# A nanobody against a Streptomyces carrier domain

A phenylalanine flanked by acidic residues marks the site on this target, a carrier domain-containing protein from Streptomyces. All structures and binding outcomes described here were computed, not measured.

Target sequence: MPTPPTPGPPPTAEQVSESVRTLLAEVLQRPPTEVDMTQRLTALPGMDSLHLVQTVVTCEKQWSIQLDEEELFDVRTGDDLCALIRRTANAQEGTL

Starting nanobody (VHH): QVQLVETGGGLVQAGGSLRLSCATSGFILATARAGWYRQAPGKERELVASILFSGTLNYADSVKGRFTISRDNAKNTISLEMNSLKPDDTAVYYCNIRPIFGGGEENWGQGTQVTVSS

Modelled complex:
Amino acid sequence: MPTPPTPGPPPTAEQVSESVRTLLAEVLQRPPTEVDMTQRLTALPGMDSLHLVQTVVTCEKQWSIQLDEEELFDVRTGDDLCALIRRTANAQEGTL
Amino acid sequence: QVQLVETGGGLVQAGGSLRLSCATSGFILATARAGWYRQAPGKERELVASILFSGTLNYADSVKGRFTISRDNAKNTISLEMNSLKPDDTAVYYCNIRPIFGGGEENWGQGTQVTVSS
Repeated sequence: MPTPPTPGPPPTAEQVSESVRTLLAEVLQRPPTEVDMTQRLTALPGMDSLHLVQTVVTCEKQWSIQLDEEELFDVRTGDDLCALIRRTANAQEGTL
Repeated sequence: QVQLVETGGGLVQAGGSLRLSCATSGFILATARAGWYRQAPGKERELVASILFSGTLNYADSVKGRFTISRDNAKNTISLEMNSLKPDDTAVYYCNIRPIFGGGEENWGQGTQVTVSS
């Protein structure tokens, strides 16, 4: 049977947090230091529908994961998104 | 403020058709899971149809081939086209919205009655 693409090394919490902050900063066109990872993602200044979709797609590409849409509804903050990314990456690693 | 308003319910004979509409405001529809649920008297509310923000469609087995959900992001509306209606489709129909990154937030309309007579 063909094997799924092998994901990269498991990301650390620090790696994921820095990457998500940088991604959100780029999406919102703001310095990373102005991105509050504890604030609701939908309340970040300048966030719109294109930016939300772009955030999901970019996260999936960066960690070679597929984020479950049902779990995305439960995400509130940047920190929550980081937890989902790590959880998803670990689960895919376990299926190798 | 988030608002969901359903319209289009009513009384129809078996075999007939209805189109439900849900007007939405106060959130970003394009990044939400939109759904139609129904609740008959004495029963639990059940999913009828949903459309994910990705565009993936889901239908209850009992309505497949008869009902069609659609979303118009420019008009902020969600529709349910109901054809070949049966008395078992009689229920209050609710529009439901779950935005991505919403922290588990769900938003419900007030419901619209659909009654299918034999």

Numbering is sequential along each chain and follows no antibody scheme. Mutations always refer to the binder.

In the starting model, the binder's Arg33, Arg98 and Ile100 surrounded that phenylalanine, target Phe73. Both arginines paired with target Glu70, and Arg98 also with Asp74. Binder Phe101 sat in a hydrophobic pocket, Gly102 to Gly104 hydrogen-bonded to the backbone of target Phe73 and Val75, and CDR2 met target Glu69.

## CDR3 and CDR1 around target Phe73

The first variant, I100L+G103D, was predicted to be strongly deleterious. Binder Ile100 had lain against target Leu52, Leu72 and Phe73, while Gly103 bonded to the backbone of Phe73 and Val75. The variant could not be placed reliably. Leucine is a conservative replacement, so the charged side chain added at 103 was the likelier cause.

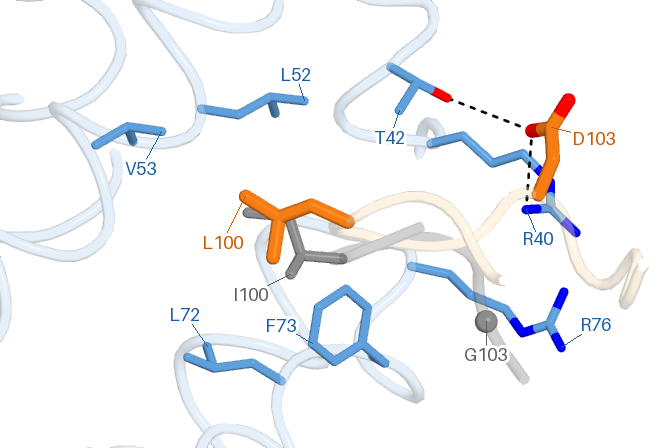
I100L+G103D near target Leu52, Leu72 and Phe73, with old side chains gray, new ones orange and target residues blue. In every panel, a dashed line is a polar contact in that particular model; the text follows the consensus of the predictions, so the two can differ.

R33Y+I100F ranked worse than the start. In CDR1, Tyr33 still touched target Phe73 but could not replace the arginine's salt bridge to Glu70. Phe100 kept target Leu72 and Phe73 and lost Leu52, and binder Arg98 parted from target Asp74. Either lost charge pairing or altered packing could have been responsible.

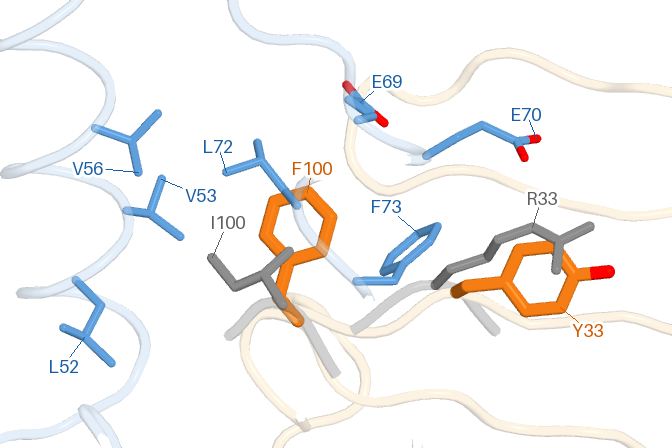
R33Y+I100F beside target Leu52, Glu70, Leu72 and Phe73.

With R33K+G103L, predicted affinity fell sharply, and no dependable complex emerged. Lysine preserved the charge that had paired with target Glu70, whereas leucine put bulk where the binder's backbone had run close against the target's, again casting suspicion on position 103.

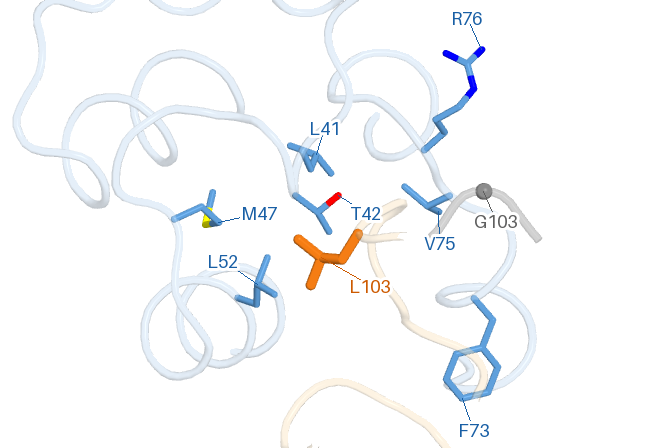
G103L laid onto the earlier design's pose, near target Thr42, Phe73 and Val75.

A30T+G104Y was computed to be highly unfavorable, leaving the binding mode uncertain. Ala30 in CDR1 had made no lasting contact, but Gly104 had bonded to the backbone of target Phe73. Glycine permits conformations that other residues resist, so tyrosine may have distorted the loop.

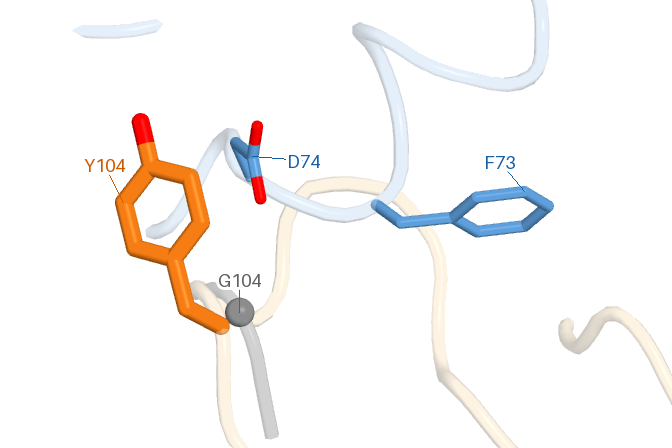
G104Y laid onto the earlier design's pose, beside target Phe73 and Asp74.

## CDR2, CDR3 and the acidic residues

L52S+F53T was predicted to improve binding and became the best design so far. In CDR2, Leu52 had rested against target Glu69, and Phe53 against Val53, Glu69 and Leu72. Ser52 only grazed the glutamate, but Thr53 hydrogen-bonded to it through backbone and side chain, taking over that role from binder Ser54, and also reached target Phe73. Small polar residues plausibly suited a carboxylate better, although neither mutation was tested alone.

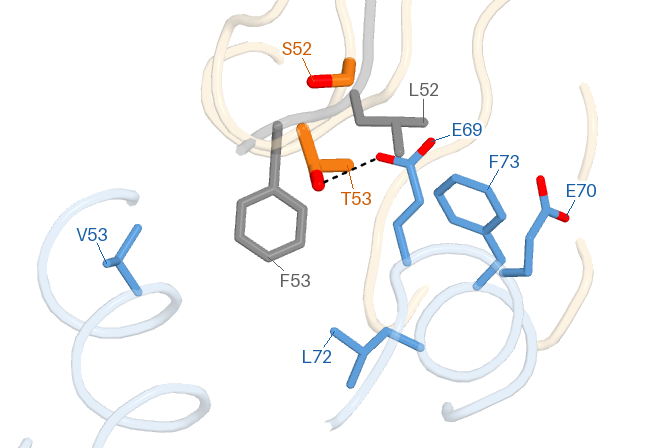
L52S+F53T with target Val53, Glu69, Leu72 and Phe73.

On that new background, R98W+G103Y ranked far worse. Binder Arg98 had lain along target Phe73 and paired with Asp74. Tryptophan removed that charge, and tyrosine may have crowded the backbone contact at 103, but the model was too uncertain to show either effect.

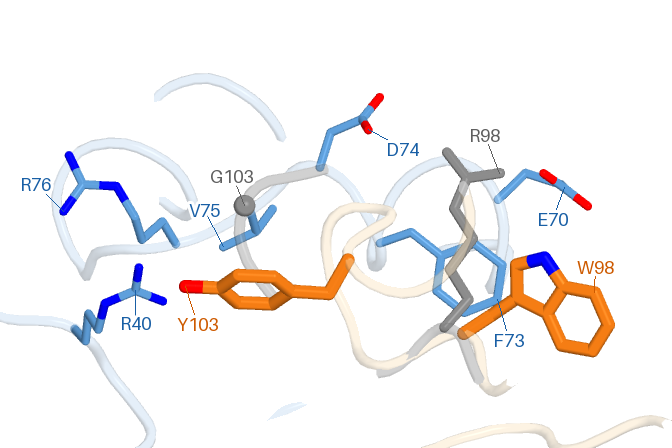
R98W+G103Y laid onto the earlier design's pose, near target Phe73, Asp74 and Val75.

R98K+G104V was also predicted to impair binding severely, with no trustworthy placement. Lysine kept the charge but lacked the flat guanidinium group that suits both an aromatic ring and a carboxylate. Branched valine could equally have disrupted the bond from 104 to target Phe73.

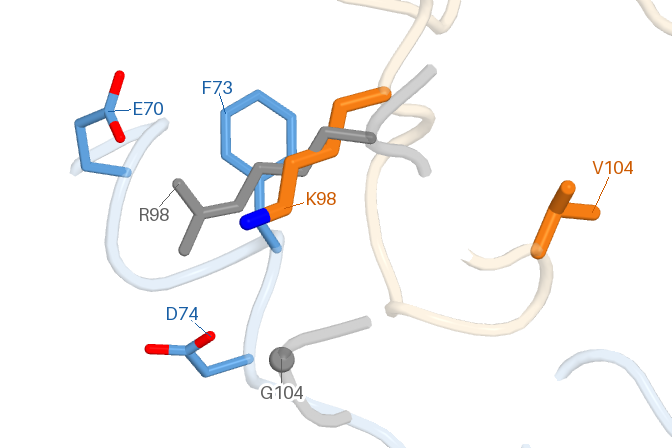
R98K+G104V beside target Glu70, Phe73 and Asp74.

Predicted affinity dropped steeply with G102N+E105Y. Asn102 retained the glycine's backbone bond to target Val75, but Tyr105 gave up the glutamate's salt bridge to target Arg40 and found no steady partner. Binder Phe101 also lost target Thr55, perhaps because the loop had shifted.

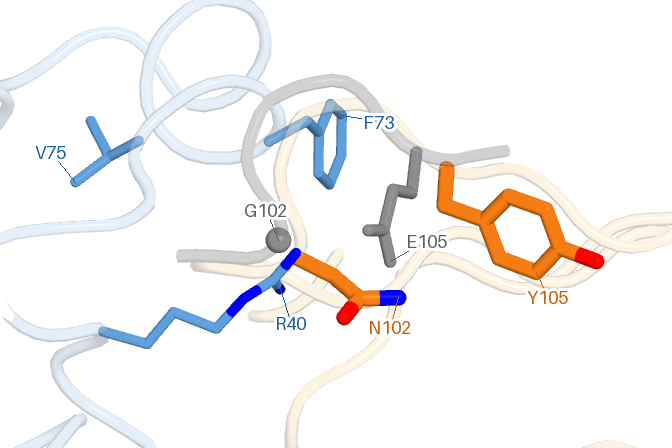
G102N+E105Y near target Arg40, Phe73 and Val75.

## The rim of the site and the CDR3 backbone

I28S+P99R was predicted to be beneficial and was carried forward as the best design so far. Ile28 in CDR1 had contacted target Asp48, Ser49 and Leu52, whereas Ser28 merely brushed Ser49. Arg99, like the proline before it, only skimmed target Phe73, now along with Leu72. Binder Glu105 lost its salt bridge to target Arg40, so that pair was evidently dispensable. These contacts did not explain the gain; a more relaxed CDR3 or extra positive charge near an acidic surface were possibilities.

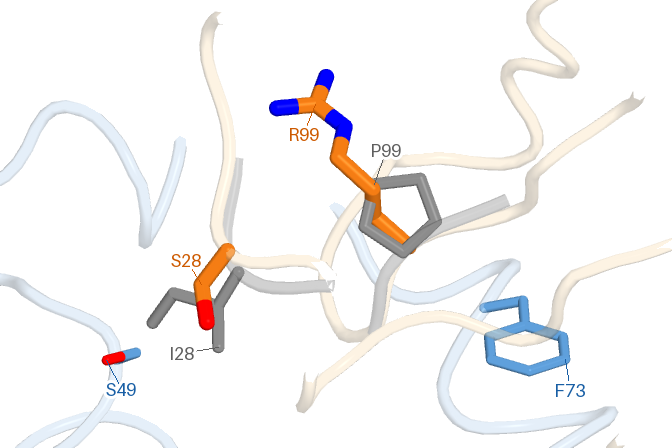
I28S+P99R near target Ser49 and Phe73, with the old binder laid onto the new pose.

Against this design, T53R+G103P ranked much worse. Arg53 kept the backbone bond to target Glu69 but lost the threonine's side-chain bond and its contact with Phe73. Proline, which has no amide hydrogen, abolished the backbone bonds from 103 to target Phe73 and Val75. Binder Thr31 and Ile100 also left target Leu52, and Arg98 lost its pairing with Glu70, suggesting a wider displacement.

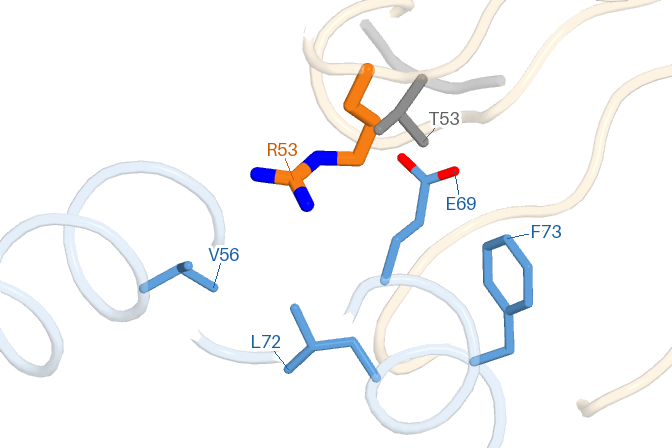
T53R beside target Glu69, Leu72 and Phe73.

T31Y+I100Y was computed to be very unfavorable. Both binder positions had touched target Leu52, and neither tyrosine did. Tyr31 reached target Leu50 and Val53 instead, while Tyr100 added Val53, Val56 and a hydrogen bond to Glu69. Binder Gly102 even gained a backbone bond to target Phe73. The added contacts did not compensate, possibly because the rings fitted poorly around target Leu52.

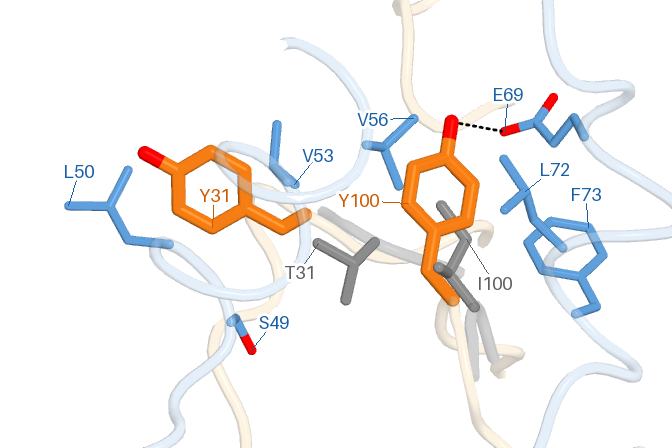
T31Y+I100Y among target Ser49, Leu50, Val53, Glu69 and Phe73.

R99V+G104H brought a large fall in predicted affinity. Val99 stayed as peripheral as the arginine, but His104 traded the backbone bond to target Phe73 for contact with Asp74. Binder Arg98 lost target Glu70 and Ile100 lost target Leu52, and restoring the pair between binder Glu105 and target Arg40 did not offset this.

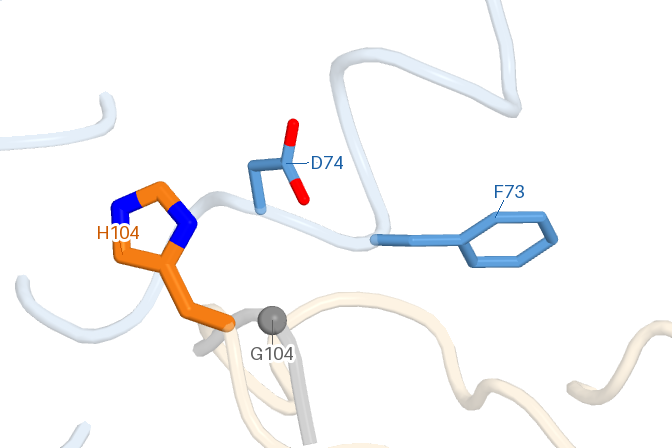
G104H beside target Phe73 and Asp74.

## The hydrophobic pocket and CDR2

R33Q+F101V was predicted to be severely deleterious and yielded no credible complex. Binder Arg33 by then touched only target Phe73, whereas Phe101 filled the pocket formed by target Leu41, Leu52, Thr55, Val56, Val75 and Leu81. Valine was probably too short for that space, though the loss of charge at 33 may have contributed.

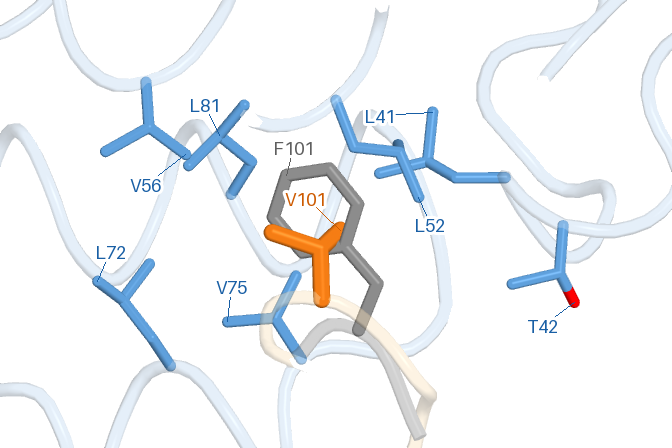
F101V amid target Leu41, Leu52, Val56, Val75 and Leu81.

T53Y+S54M was predicted to be neutral and was not kept. Tyr53 lost the side-chain hydrogen bond to target Glu69 but preserved the backbone one and lay against Val53 and Leu72. Position 54 remained marginal, grazing target Val53 instead of Glu69. Binder Arg33 gained target Glu69, while Ile100 lost target Leu52 and Phe101 lost Thr55. Aromatic packing apparently balanced the losses.

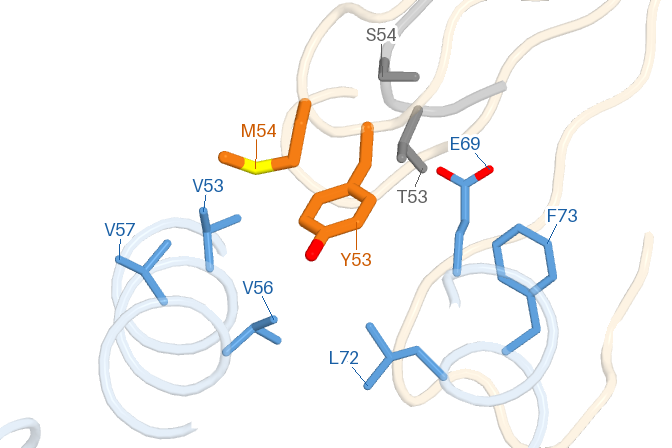
T53Y+S54M near target Val53, Glu69 and Leu72.

S52L+T53E was predicted to impair binding greatly. The restored binder Leu52 made no steady contact, and Glu53 replaced the hydrogen bonds to target Glu69 with a nearby negative charge. It still touched target Phe73, and binder Arg99 reached target Thr42, but repulsion between the carboxylates probably dominated.

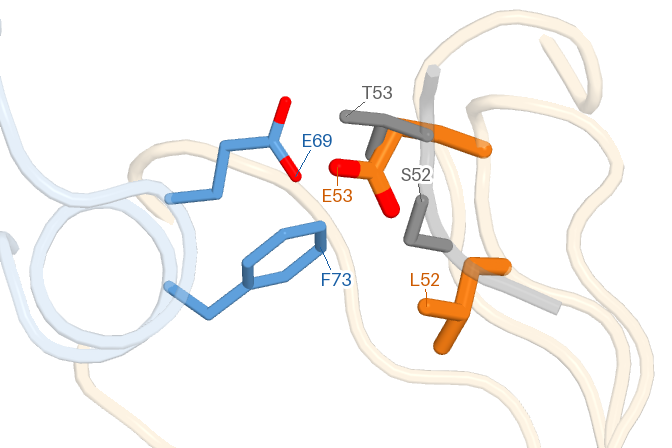
S52L+T53E beside target Glu69 and Phe73.

## CDR3 from Arg98 to Gly104

I100M+G103R ranked far below the best design so far and had no well-defined position on the target. Methionine kept position 100 hydrophobic, so the long arginine, placed where glycine had bonded to target Phe73 and Val75, seemed the likelier problem.

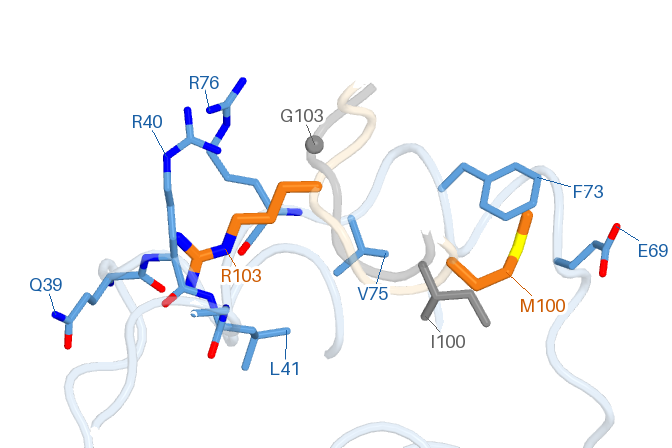
I100M+G103R laid onto the earlier design's pose, near target Arg40, Phe73, Val75 and Arg76.

R98L+G102L was computed to be strongly unfavorable. Leu98 could not reproduce the arginine's salt bridges to target Glu70 and Asp74, and Leu102 added bulk at the backbone bond to target Val75. Without a reliable model, the two effects could not be separated.

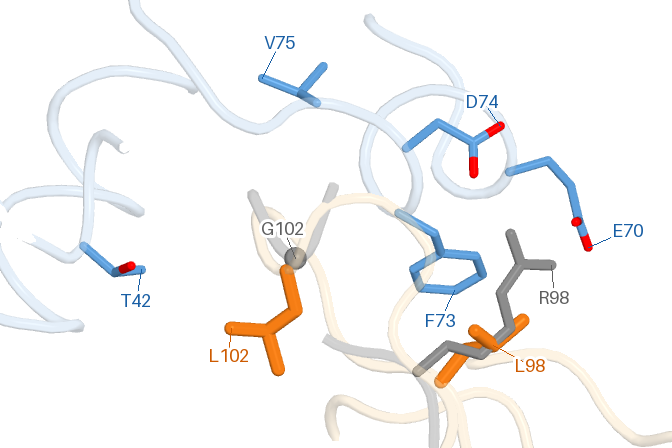
R98L+G102L near target Glu70, Phe73, Asp74 and Val75.

For R33Y+G104P, predicted affinity fell markedly. Tyr33 preserved contact with target Phe73, but Pro104 lost the backbone bond to that residue and settled against Asp74 and Arg76. Binder Thr31 and Ile100 left target Leu52, and Ile100 also left Leu72, while Gly102 and Glu105 engaged target Arg40. The proline had probably pulled the loop out of place.

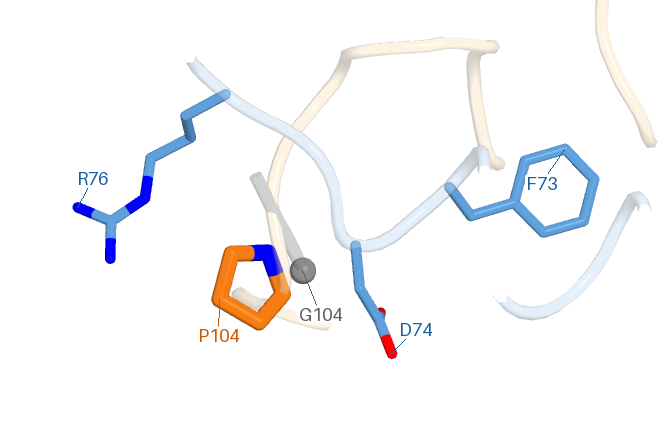
G104P beside target Phe73, Asp74 and Arg76.

S52T+F101L ranked worse. Thr52 made fuller contact with target Glu69 than serine had. Leu101 stayed in the pocket and kept the backbone bond to target Leu72 but no longer reached Thr55 or Leu81, suggesting incomplete filling. Binder Thr31, Thr53 and Arg98 also lost target Leu52, Phe73 and Asp74, respectively.

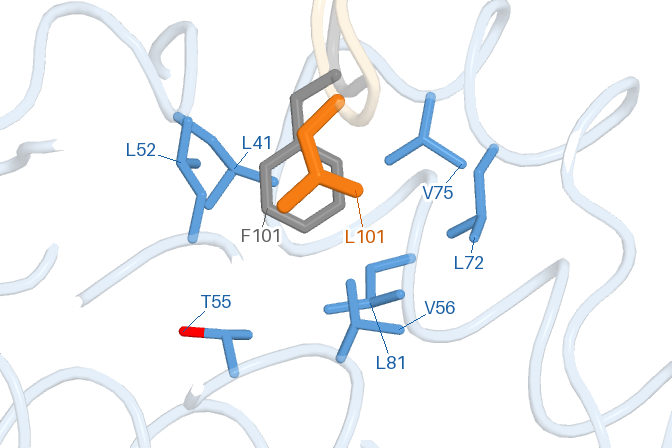
F101L amid target Leu41, Leu52, Thr55, Val56 and Leu81.

## What the target wants from a binder

The best design overall carried I28S+L52S+F53T+P99R. It ranked far better than the start, and its interface was predicted with confidence.

Final sequence: QVQLVETGGGLVQAGGSLRLSCATSGFSLATARAGWYRQAPGKERELVASISTSGTLNYADSVKGRFTISRDNAKNTISLEMNSLKPDDTAVYYCNIRRIFGGGEENWGQGTQVTVSS

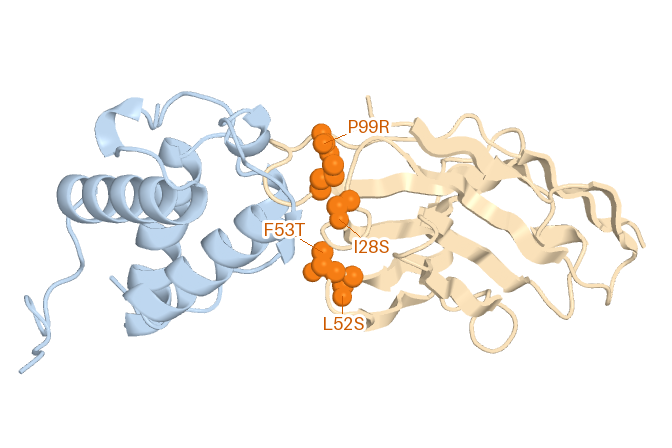
The final complex, with the target pale blue, the binder pale orange and side chains that differ from the start as orange spheres.

Because mutations came in pairs, preferences at single positions remain inferences. The predictions favored a CDR3 with a large hydrophobic side chain, Phe101, filling the pocket lined by target Leu41, Leu52, Val56 and Leu81. Beside it they favored Ile100 against target Leu52, Leu72 and Phe73, and Arg98 pairing with target Glu70 and Asp74. Glycines at 102 to 104 supplied the backbone bonds to target Phe73 and Val75, and every variant that replaced one ranked far worse.

In CDR1, the predictions favored keeping Thr31 against target Leu52 and Arg33 against Phe73. Facing target Glu69, they favored small Ser52 with a hydrogen-bonding residue at 53, where threonine served and tyrosine was tolerated. They argued against a negative charge at 53, a smaller residue at 101, aromatic rings at 100 and any side chain in the glycine run.